Researcher: A tyrosine sits on a strand of this target, between a loop carrying a leucine and a patch of aspartates. The protein is a RelE/ParE family toxin of a type II toxin-antitoxin system, from the Parcubacteria group.

The target sequence is: MNIIRTDDFESSFLKLPLEIQRLYSTQAKRFRENWRDPRLHIKKVRGLAHVFSFRITRRYRVLFYFQNAETAIFFDVDHRKDVYE

The starting 92-residue minibinder is: EERRLLRAFLSFISALLAQLPDLIDLLENGASEEDLIRFREGFRASSASILDAKKHASDDDDFRFYFRIFIKIKNHFDRLFDRALRRFRERQ

Structure prediction before any mutation:
């Protein structure tokens, strides 16, 4: 699976704690090898066709959609506030 | 009203993403420059309608989350269009 990271993803990524940036690398490797890897905890975003997320940690998720069968577009990464409320 | 606005917003995003295979084919397989410009103008007009509707939306967490998704997807499409148009100009 090829990964394209948007400029908005890059901006959000640089704001992450360095520990989370490092853990992202582990999860991104898993995604490249097999995007269906159960350790990614992939979920479809409720109410949106074709938008998915995977976990870096319990608190941080990457949002993505598929450009085609071979390429995914990572467009956001952020702290998951909805866990609290 | 808020739920109606949210459903319309989600419907727009879903419709936009459903067009991705055709749009990517257009961008990769040599659409005319005129076709790319026309696609970009239509996409921007539809996006402007959503941005205008957002002015009337409440400030709840669900709407903020989906609006963030919409903006980031829109920004990426804008860049794809710009890149494709630059490639046409480079071929000239």
């Amino acid at each position: 699976m090829n990964i394209i990271r948007t400029d908005d993803f890059e901006s959000s990524f640089l704001k992450l704690p360095l520990e989370i940036q490092r853990l992202y690398s582990t999860q991104a490797k898993r995604f490249r090898e097999n995007w269906r890897d159960p350790r990614l905890h992939i979920k479809k975003v409720r109410g949106l066709a074709h938008v998915f997320s995977f976990r870096i940690t319990r608190r941080y998720r990457v949002l993505f959609y598929f450009q085609n069968a071979e390429t995914a577009i990572f467009f956001d990464v952020d702290h998951r506030k909805d866990v609290y409320e | 009203e808020e739920r109606r606005l949210l459903r319309a917003f989600l419907s727009f995003i879903s419709a936009l993403l459903a067009q991705l295979p055709d749009l990517i084919d257009l961008l990769e397989n040599g659409a005319s420059e005129e076709d790319l410009i026309r696609f970009r103008e239509g996409f921007r007009a539809s996006s402007a309608s959503i941005l205008d509707a957002k002015k009337h939306a409440s400030d709840d967490d669900d709407f903020r989350f989906y609006f963030r998704i919409f903006i980031k997807i829109k920004n990426h499409f804008d860049r794809l269009f710009d890149r494709a148009l630059r490639r046409f100009r480079e071929r000239q």

Modeller: Every structure and outcome here is computed, not measured. The binder meets the site with its first and third helices, and begins as the running best against which candidates are compared.

Researcher: Could I to V at position 71 and R to P at position 79 cost the binder some grip?

Modeller: No, the predicted grip stays as before. Position 71 only grazes target D8 either way. Proline gives up the salt bridge to target D7, while binder E28 gains a hydrogen bond to target Q67. That bridge looks dispensable.

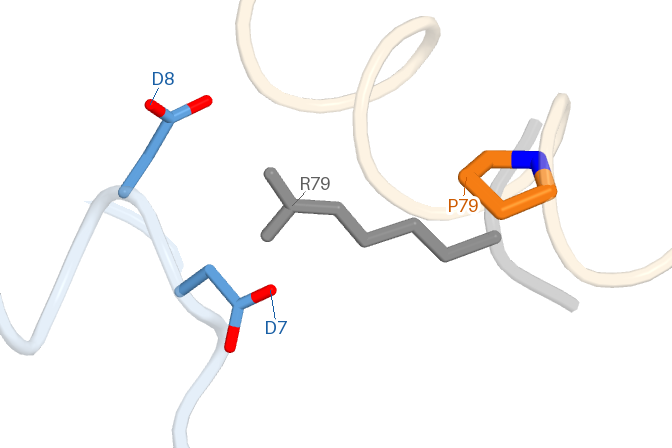
R to P at position 79 near target D7 and D8, with the old side chain gray, the new orange and target residues blue. In every panel, a dashed line is a polar contact in that particular model; the discussion ignores those that don't recur across predictions.

Researcher: Tell me whether Y to A at position 66, I to W at 73 and H to N at 76 affect binding.

Modeller: They seem to: predicted binding weakens sharply, with no reliable placement of the binder. Its Y66 originally hydrogen-bonds to the target's R46 backbone and covers L48, its I73 lies against Y65 and F75, and its H76 touches T6. No single mutation can be blamed.

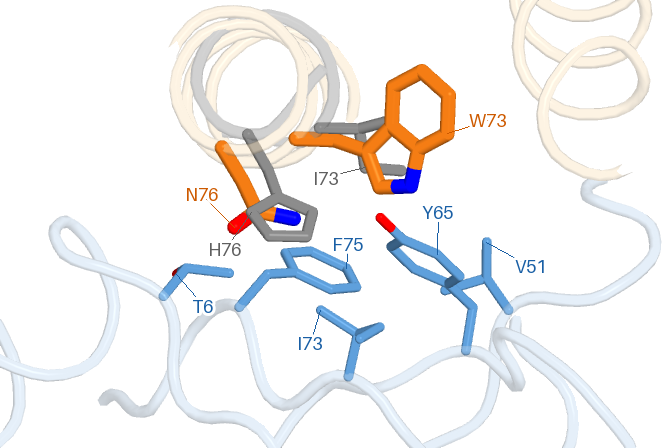
I to W at 73 and H to N at 76, overlaid on the earlier pose near target T6, Y65 and F75.

Researcher: Could L to I at position 17, L to V at 20 and E to K at 28 weaken the interaction?

Modeller: Unlikely; it is predicted to stay similar. I17 still meets target H50 and Y65, V20 keeps Y65 and adds Q67, and K28 loses only a glancing touch on Q67. Similar hydrophobic side chains apparently serve here.

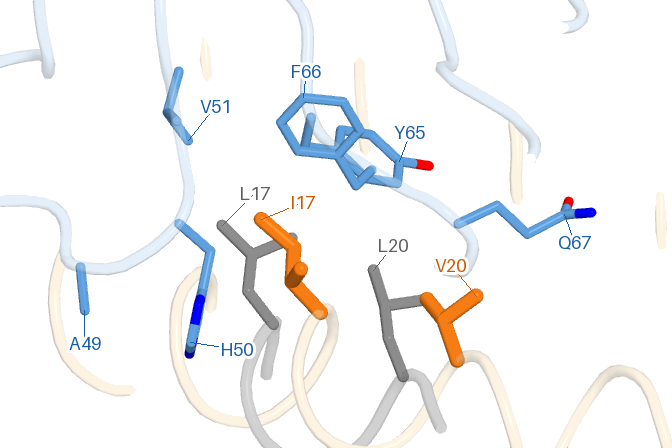
L to I at 17 and L to V at 20, near target H50, Y65 and Q67.

Researcher: Are L to K at position 10, L to E at 20 and K to E at 72 bad news?

Modeller: No, the prediction is neutral. K10 still rests on target G47 and L48. E72 keeps its packing, but loses the hydrogen bond to target S12 and faces D76 with a like charge. New hydrogen bonds from E20 to target Y65 and Q67 may compensate.

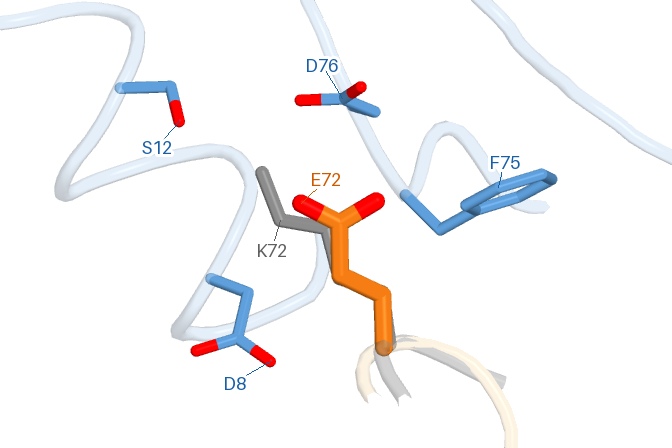
K to E at 72, near target D8, S12, F75 and D76.

Researcher: Could L to I at position 17, Y to H at 66 and H to F at 76 loosen the grip?

Modeller: Yes, the predicted grip loosens. I17 and H66 preserve their contacts, and F76 adds the target's I73 to T6, so the contacts don't explain it. Since I17 was tolerated earlier, the other mutations are likelier causes.

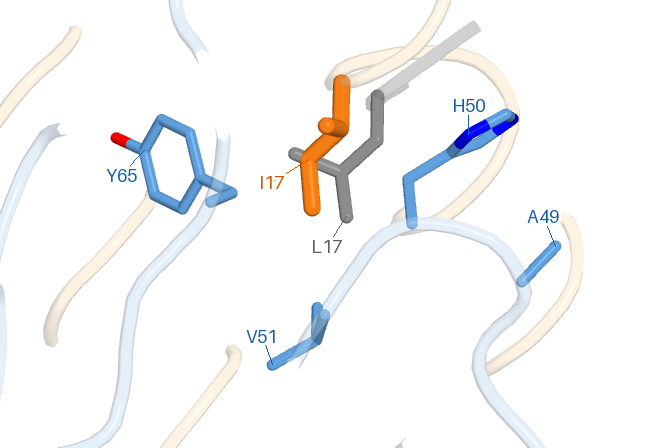
L to I at 17, near target H50 and Y65.

Researcher: Tell me whether L to F at position 17 and Y to W at 66 affect binding.

Modeller: They seem to: predicted binding falls steeply. F17 adds target V51, while W66 keeps L48, reaches V45 and loses the hydrogen bond to R46's backbone. Either larger ring may fit poorly.

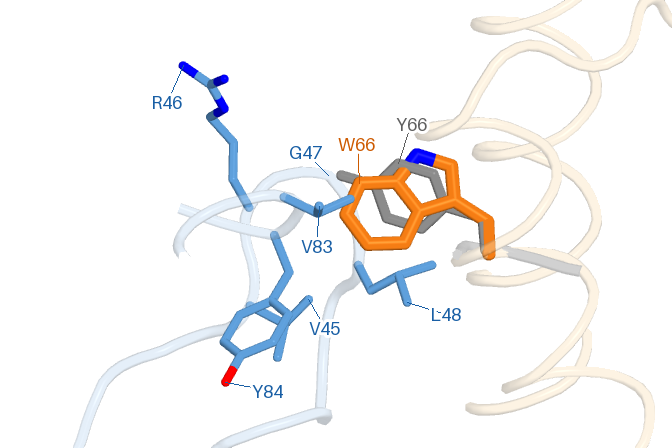
Y to W at 66, near target V45, R46 and L48.

Researcher: Could L to P at position 10, S to R at 14 and K to F at 72 weaken the interaction?

Modeller: Yes, the prediction is much weaker, and no dependable pose emerges. Proline may disrupt the first helix beside target G47 and L48, arginine replaces a small serine bonded to A49's backbone, and phenylalanine cannot form a salt bridge with D76. Any could contribute.

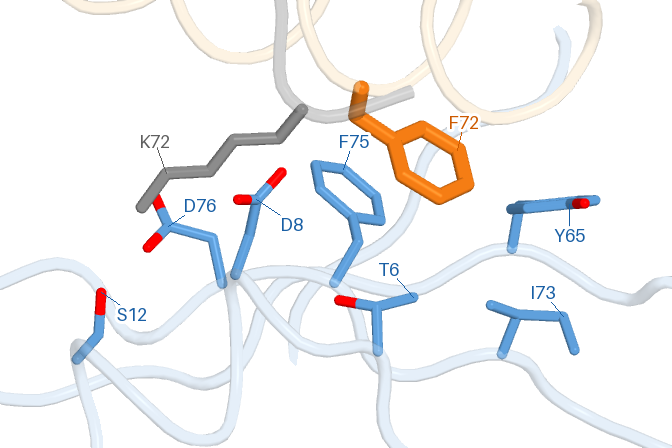
K to F at 72, near target D8, S12, F75 and D76.

Researcher: Are A to R at position 18 and I to F at 73 bad news?

Modeller: Yes, predicted binding suffers. Position 18 only brushes target H50 before and after. F73 keeps target Y65 and F75 and adds V51. Crowding is possible, but the contacts show no clear cause.

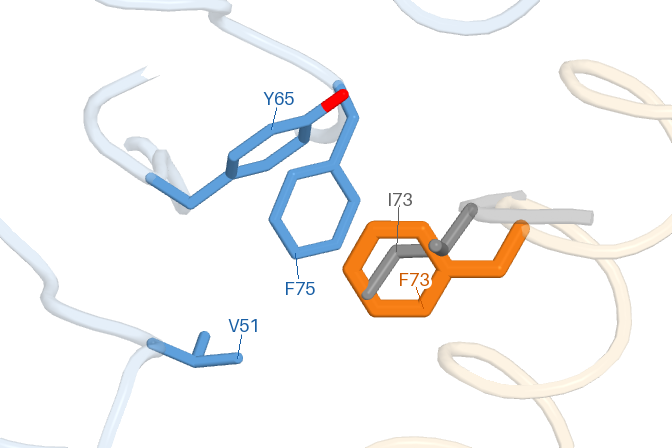
I to F at 73, near target V51, Y65 and F75.

Researcher: Could K to Y at position 72 and I to E at 73 cost some grip?

Modeller: Yes, the predicted grip loosens greatly, leaving the pose uncertain. The lysine's salt bridge to target D76 is no longer possible, and a charge replaces the isoleucine against target Y65 and F75. Burying glutamate among aromatic rings is usually costly.

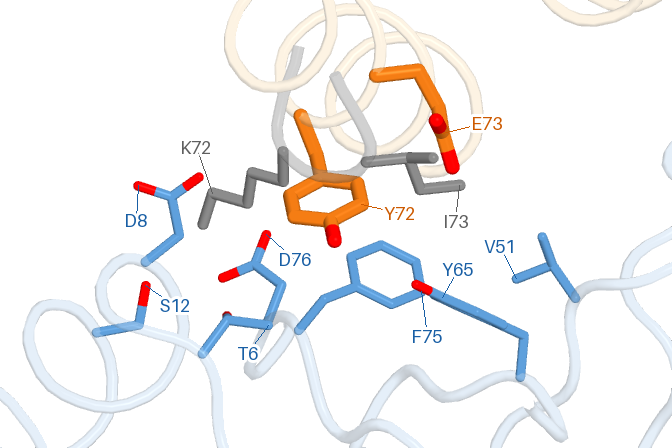
K to Y at 72 and I to E at 73, near target Y65, F75 and D76.

Researcher: Tell me whether I to T at position 24 and R to H at 79 affect binding.

Modeller: They don't appear to in the prediction. Threonine sits against target Q67 as isoleucine did. Histidine lets go of target D7, again suggesting that salt bridge is optional.

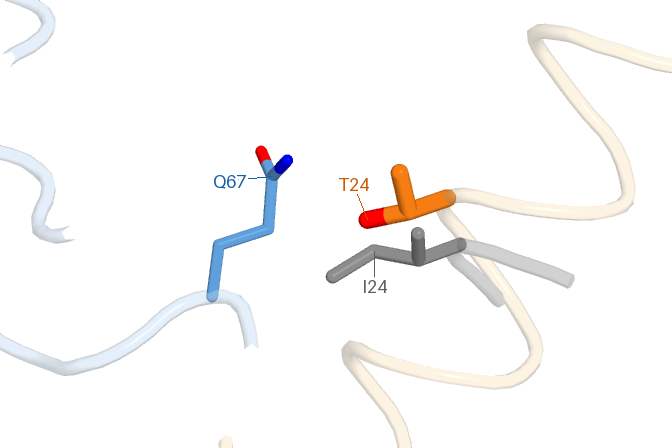
I to T at 24, beside target Q67.

Researcher: Could I to V at position 24 and K to Y at 72 weaken the interaction?

Modeller: Unlikely; it is expected to stay similar. V24 keeps target Q67. Y72 loses the polar bonds to target S12 and D76 but still lies along D8, F75 and D76. This tolerance points to glutamate at 73 as the likelier problem in the earlier pairing.

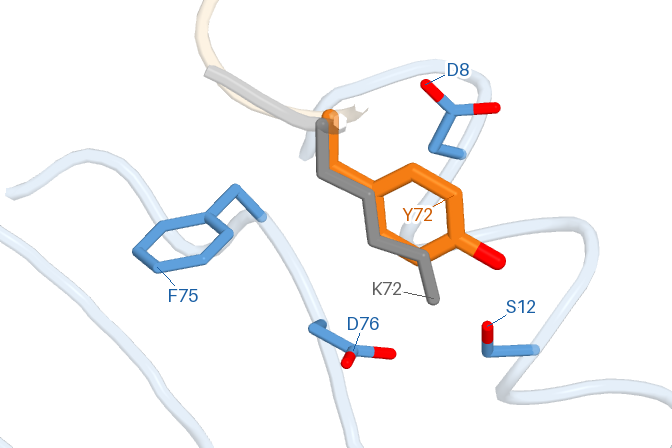
K to Y at 72, near target D8, S12, F75 and D76.

Researcher: Are L to I at position 10 and R to Y at 68 bad news?

Modeller: Yes, computed binding suffers. I10 keeps target G47 but loses L48. Y68 trades salt bridges with target D76 and D78 for a hydrogen bond to D76, and binder K72 loses its bond to target S12. That acidic pair probably prefers a positive partner, though both mutations shed contacts.

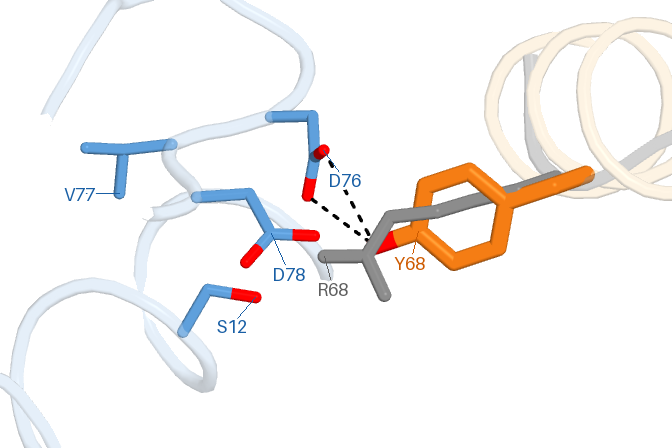
R to Y at 68, near target D76 and D78.

Researcher: Could I to Q at position 24, K to R at 72 and H to Y at 76 cost some grip?

Modeller: No, the predicted grip tightens, and this becomes the running best. Q24 keeps target Q67 and adds a hydrogen bond to Y65. R72 retains lysine's contacts and also bonds to the backbones of target D8 and F75, plausibly because arginine offers more hydrogen-bond donors. Y76 touches the target's I73 as well as T6. The credit can't be divided.

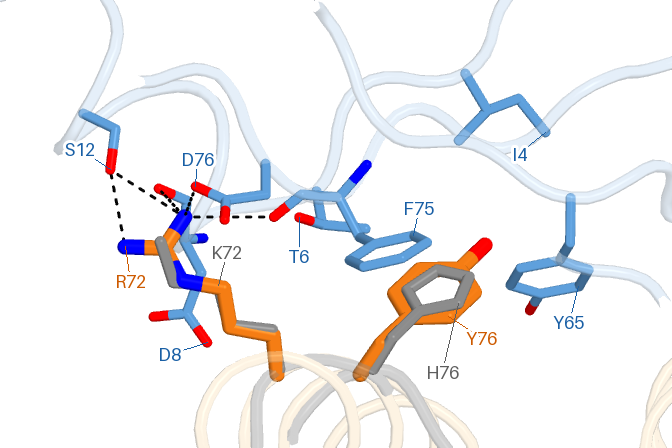
K to R at 72 and H to Y at 76, near target T6, D8, F75 and D76.

Researcher: Tell me whether L to Q at position 10 and P to I at 21 affect binding.

Modeller: They seem to: predicted binding improves greatly, and both carry forward into a new running best. Q10 settles against target G47 and L48, which leucine had come to only skim. Proline barely reached target Q67, whereas I21 packs against H50 and Y65, and removing it may steady the helix. Binder E28 gains a hydrogen bond to target N68, while binder I73 loses its packing. Neither mutation is tested alone.

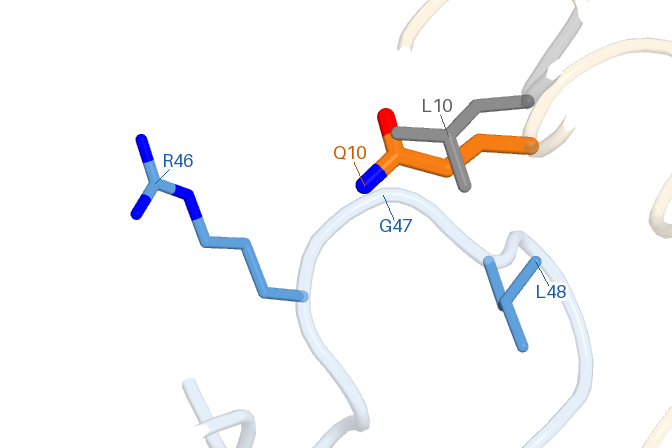
L to Q at 10, near target G47 and L48.

Researcher: Could A to G at position 18 and R to K at 79 weaken the interaction?

Modeller: Unlikely; the prediction stays similar. Position 18 remains marginal to target H50, and lysine preserves the charge and the salt bridge to target D7.

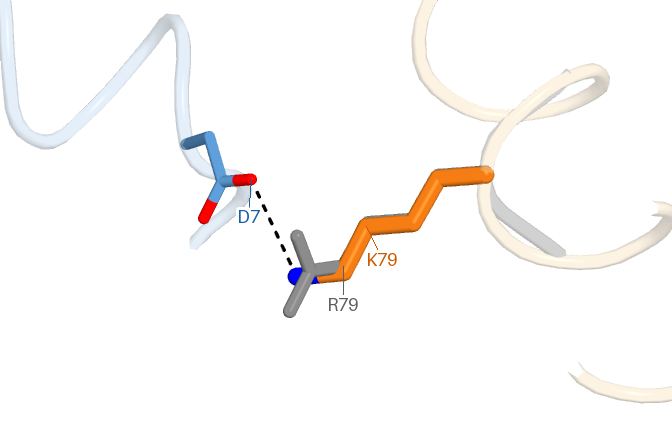
R to K at 79, beside target D7.

Researcher: Are F to N at position 12, L to V at 17 and A to G at 18 bad news?

Modeller: No, the computed news is neutral. Positions 12 and 18 have little or no target contact either way. V17 keeps target H50 and Y65 and adds V51, and binder I73 regains its packing, without evident benefit.

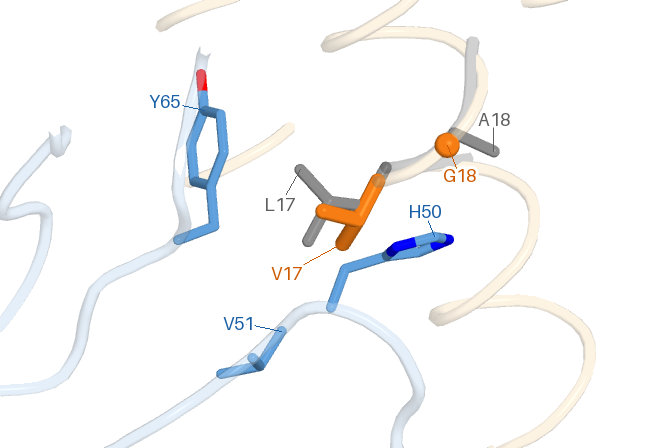
L to V at 17 and A to G at 18, near target H50, V51 and Y65.

Researcher: Could D to Y at position 61 and Y to F at 66 cost some grip?

Modeller: No, the predicted grip holds. Y61 makes no lasting contact but removes a negative charge near target D82. F66 keeps target L48 and loses the bond to R46's backbone. Either that hydroxyl matters little or the effects cancel.

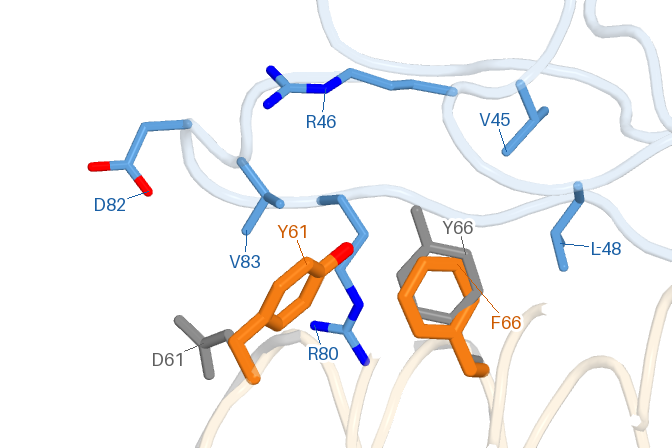
Y to F at 66 and D to Y at 61, near target R46, L48 and D82.

Researcher: Tell me whether F to N at position 12 and Q to L at 19 affect binding.

Modeller: Not according to the prediction. Neither position steadily touches the target before or after, which probably explains it.

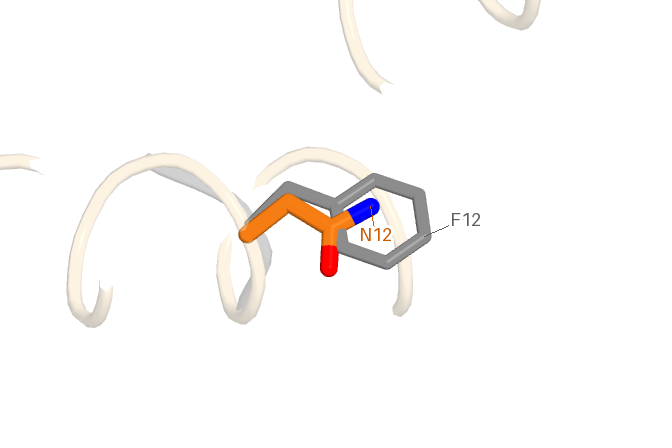
F to N at 12, with no target residue close enough to draw.

Researcher: Could L to M at position 20, Y to F at 66 and N to D at 75 weaken the interaction?

Modeller: Yes, the prediction is far weaker. M20 largely loses leucine's packing on target Y65, and F66 again lacks the backbone bond. Binder D75 replaces a hydrogen bond to target D8 with a like charge. Since F66 was tolerated before, that repulsion and the lost packing are the main suspects.

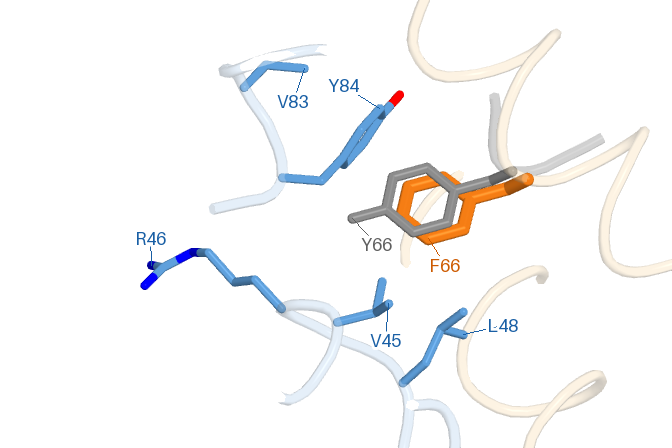
Y to F at 66, near target R46 and L48.

Researcher: Which design comes out best overall?

Modeller: The one carrying Q10, I21, Q24, R72 and Y76. It is predicted to bind far better than the start, with a confidently modelled interface.

Its sequence is: EERRLLRAFQSFISALLAQLIDLQDLLENGASEEDLIRFREGFRASSASILDAKKHASDDDDFRFYFRIFIRIKNYFDRLFDRALRRFRERQ

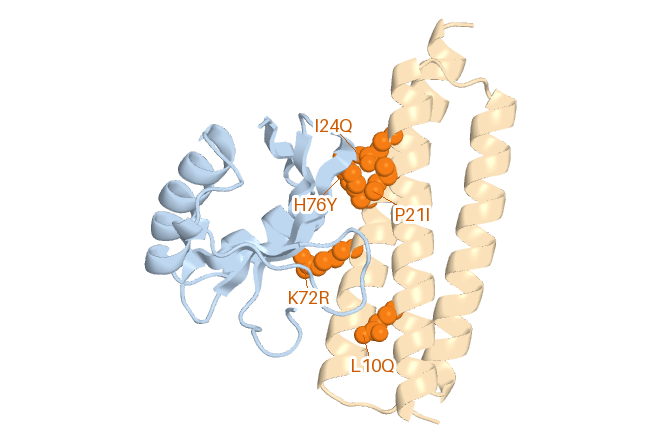
The final complex, target pale blue and binder pale orange, with side chains that differ from the start as orange spheres.

Researcher: What does this target want from a binder?

Modeller: The predictions favor hydrophobic cover over target L48, L63 and F75, supplied by binder I13, F65, Y66 and I69. Target H50 and Y65 suit aliphatic side chains at binder 17 and 21, with L20 alongside. At the edges, binder Q10 and S14 meet the target's G47 to A49 loop, while Q24 and E28 hydrogen-bond around Q67.

Across the target's aspartates, the predictions favor arginine at binder 68 and 72 and neutral asparagine at 75, with Y76 against target T6. Positions 12, 19 and 79 look permissive. Since mutations came in groups, the warnings are inferences: avoid charge or large rings at 73, straying from tyrosine or phenylalanine at 66, proline in the first helix's contact face, and an acid at 75 facing target D8.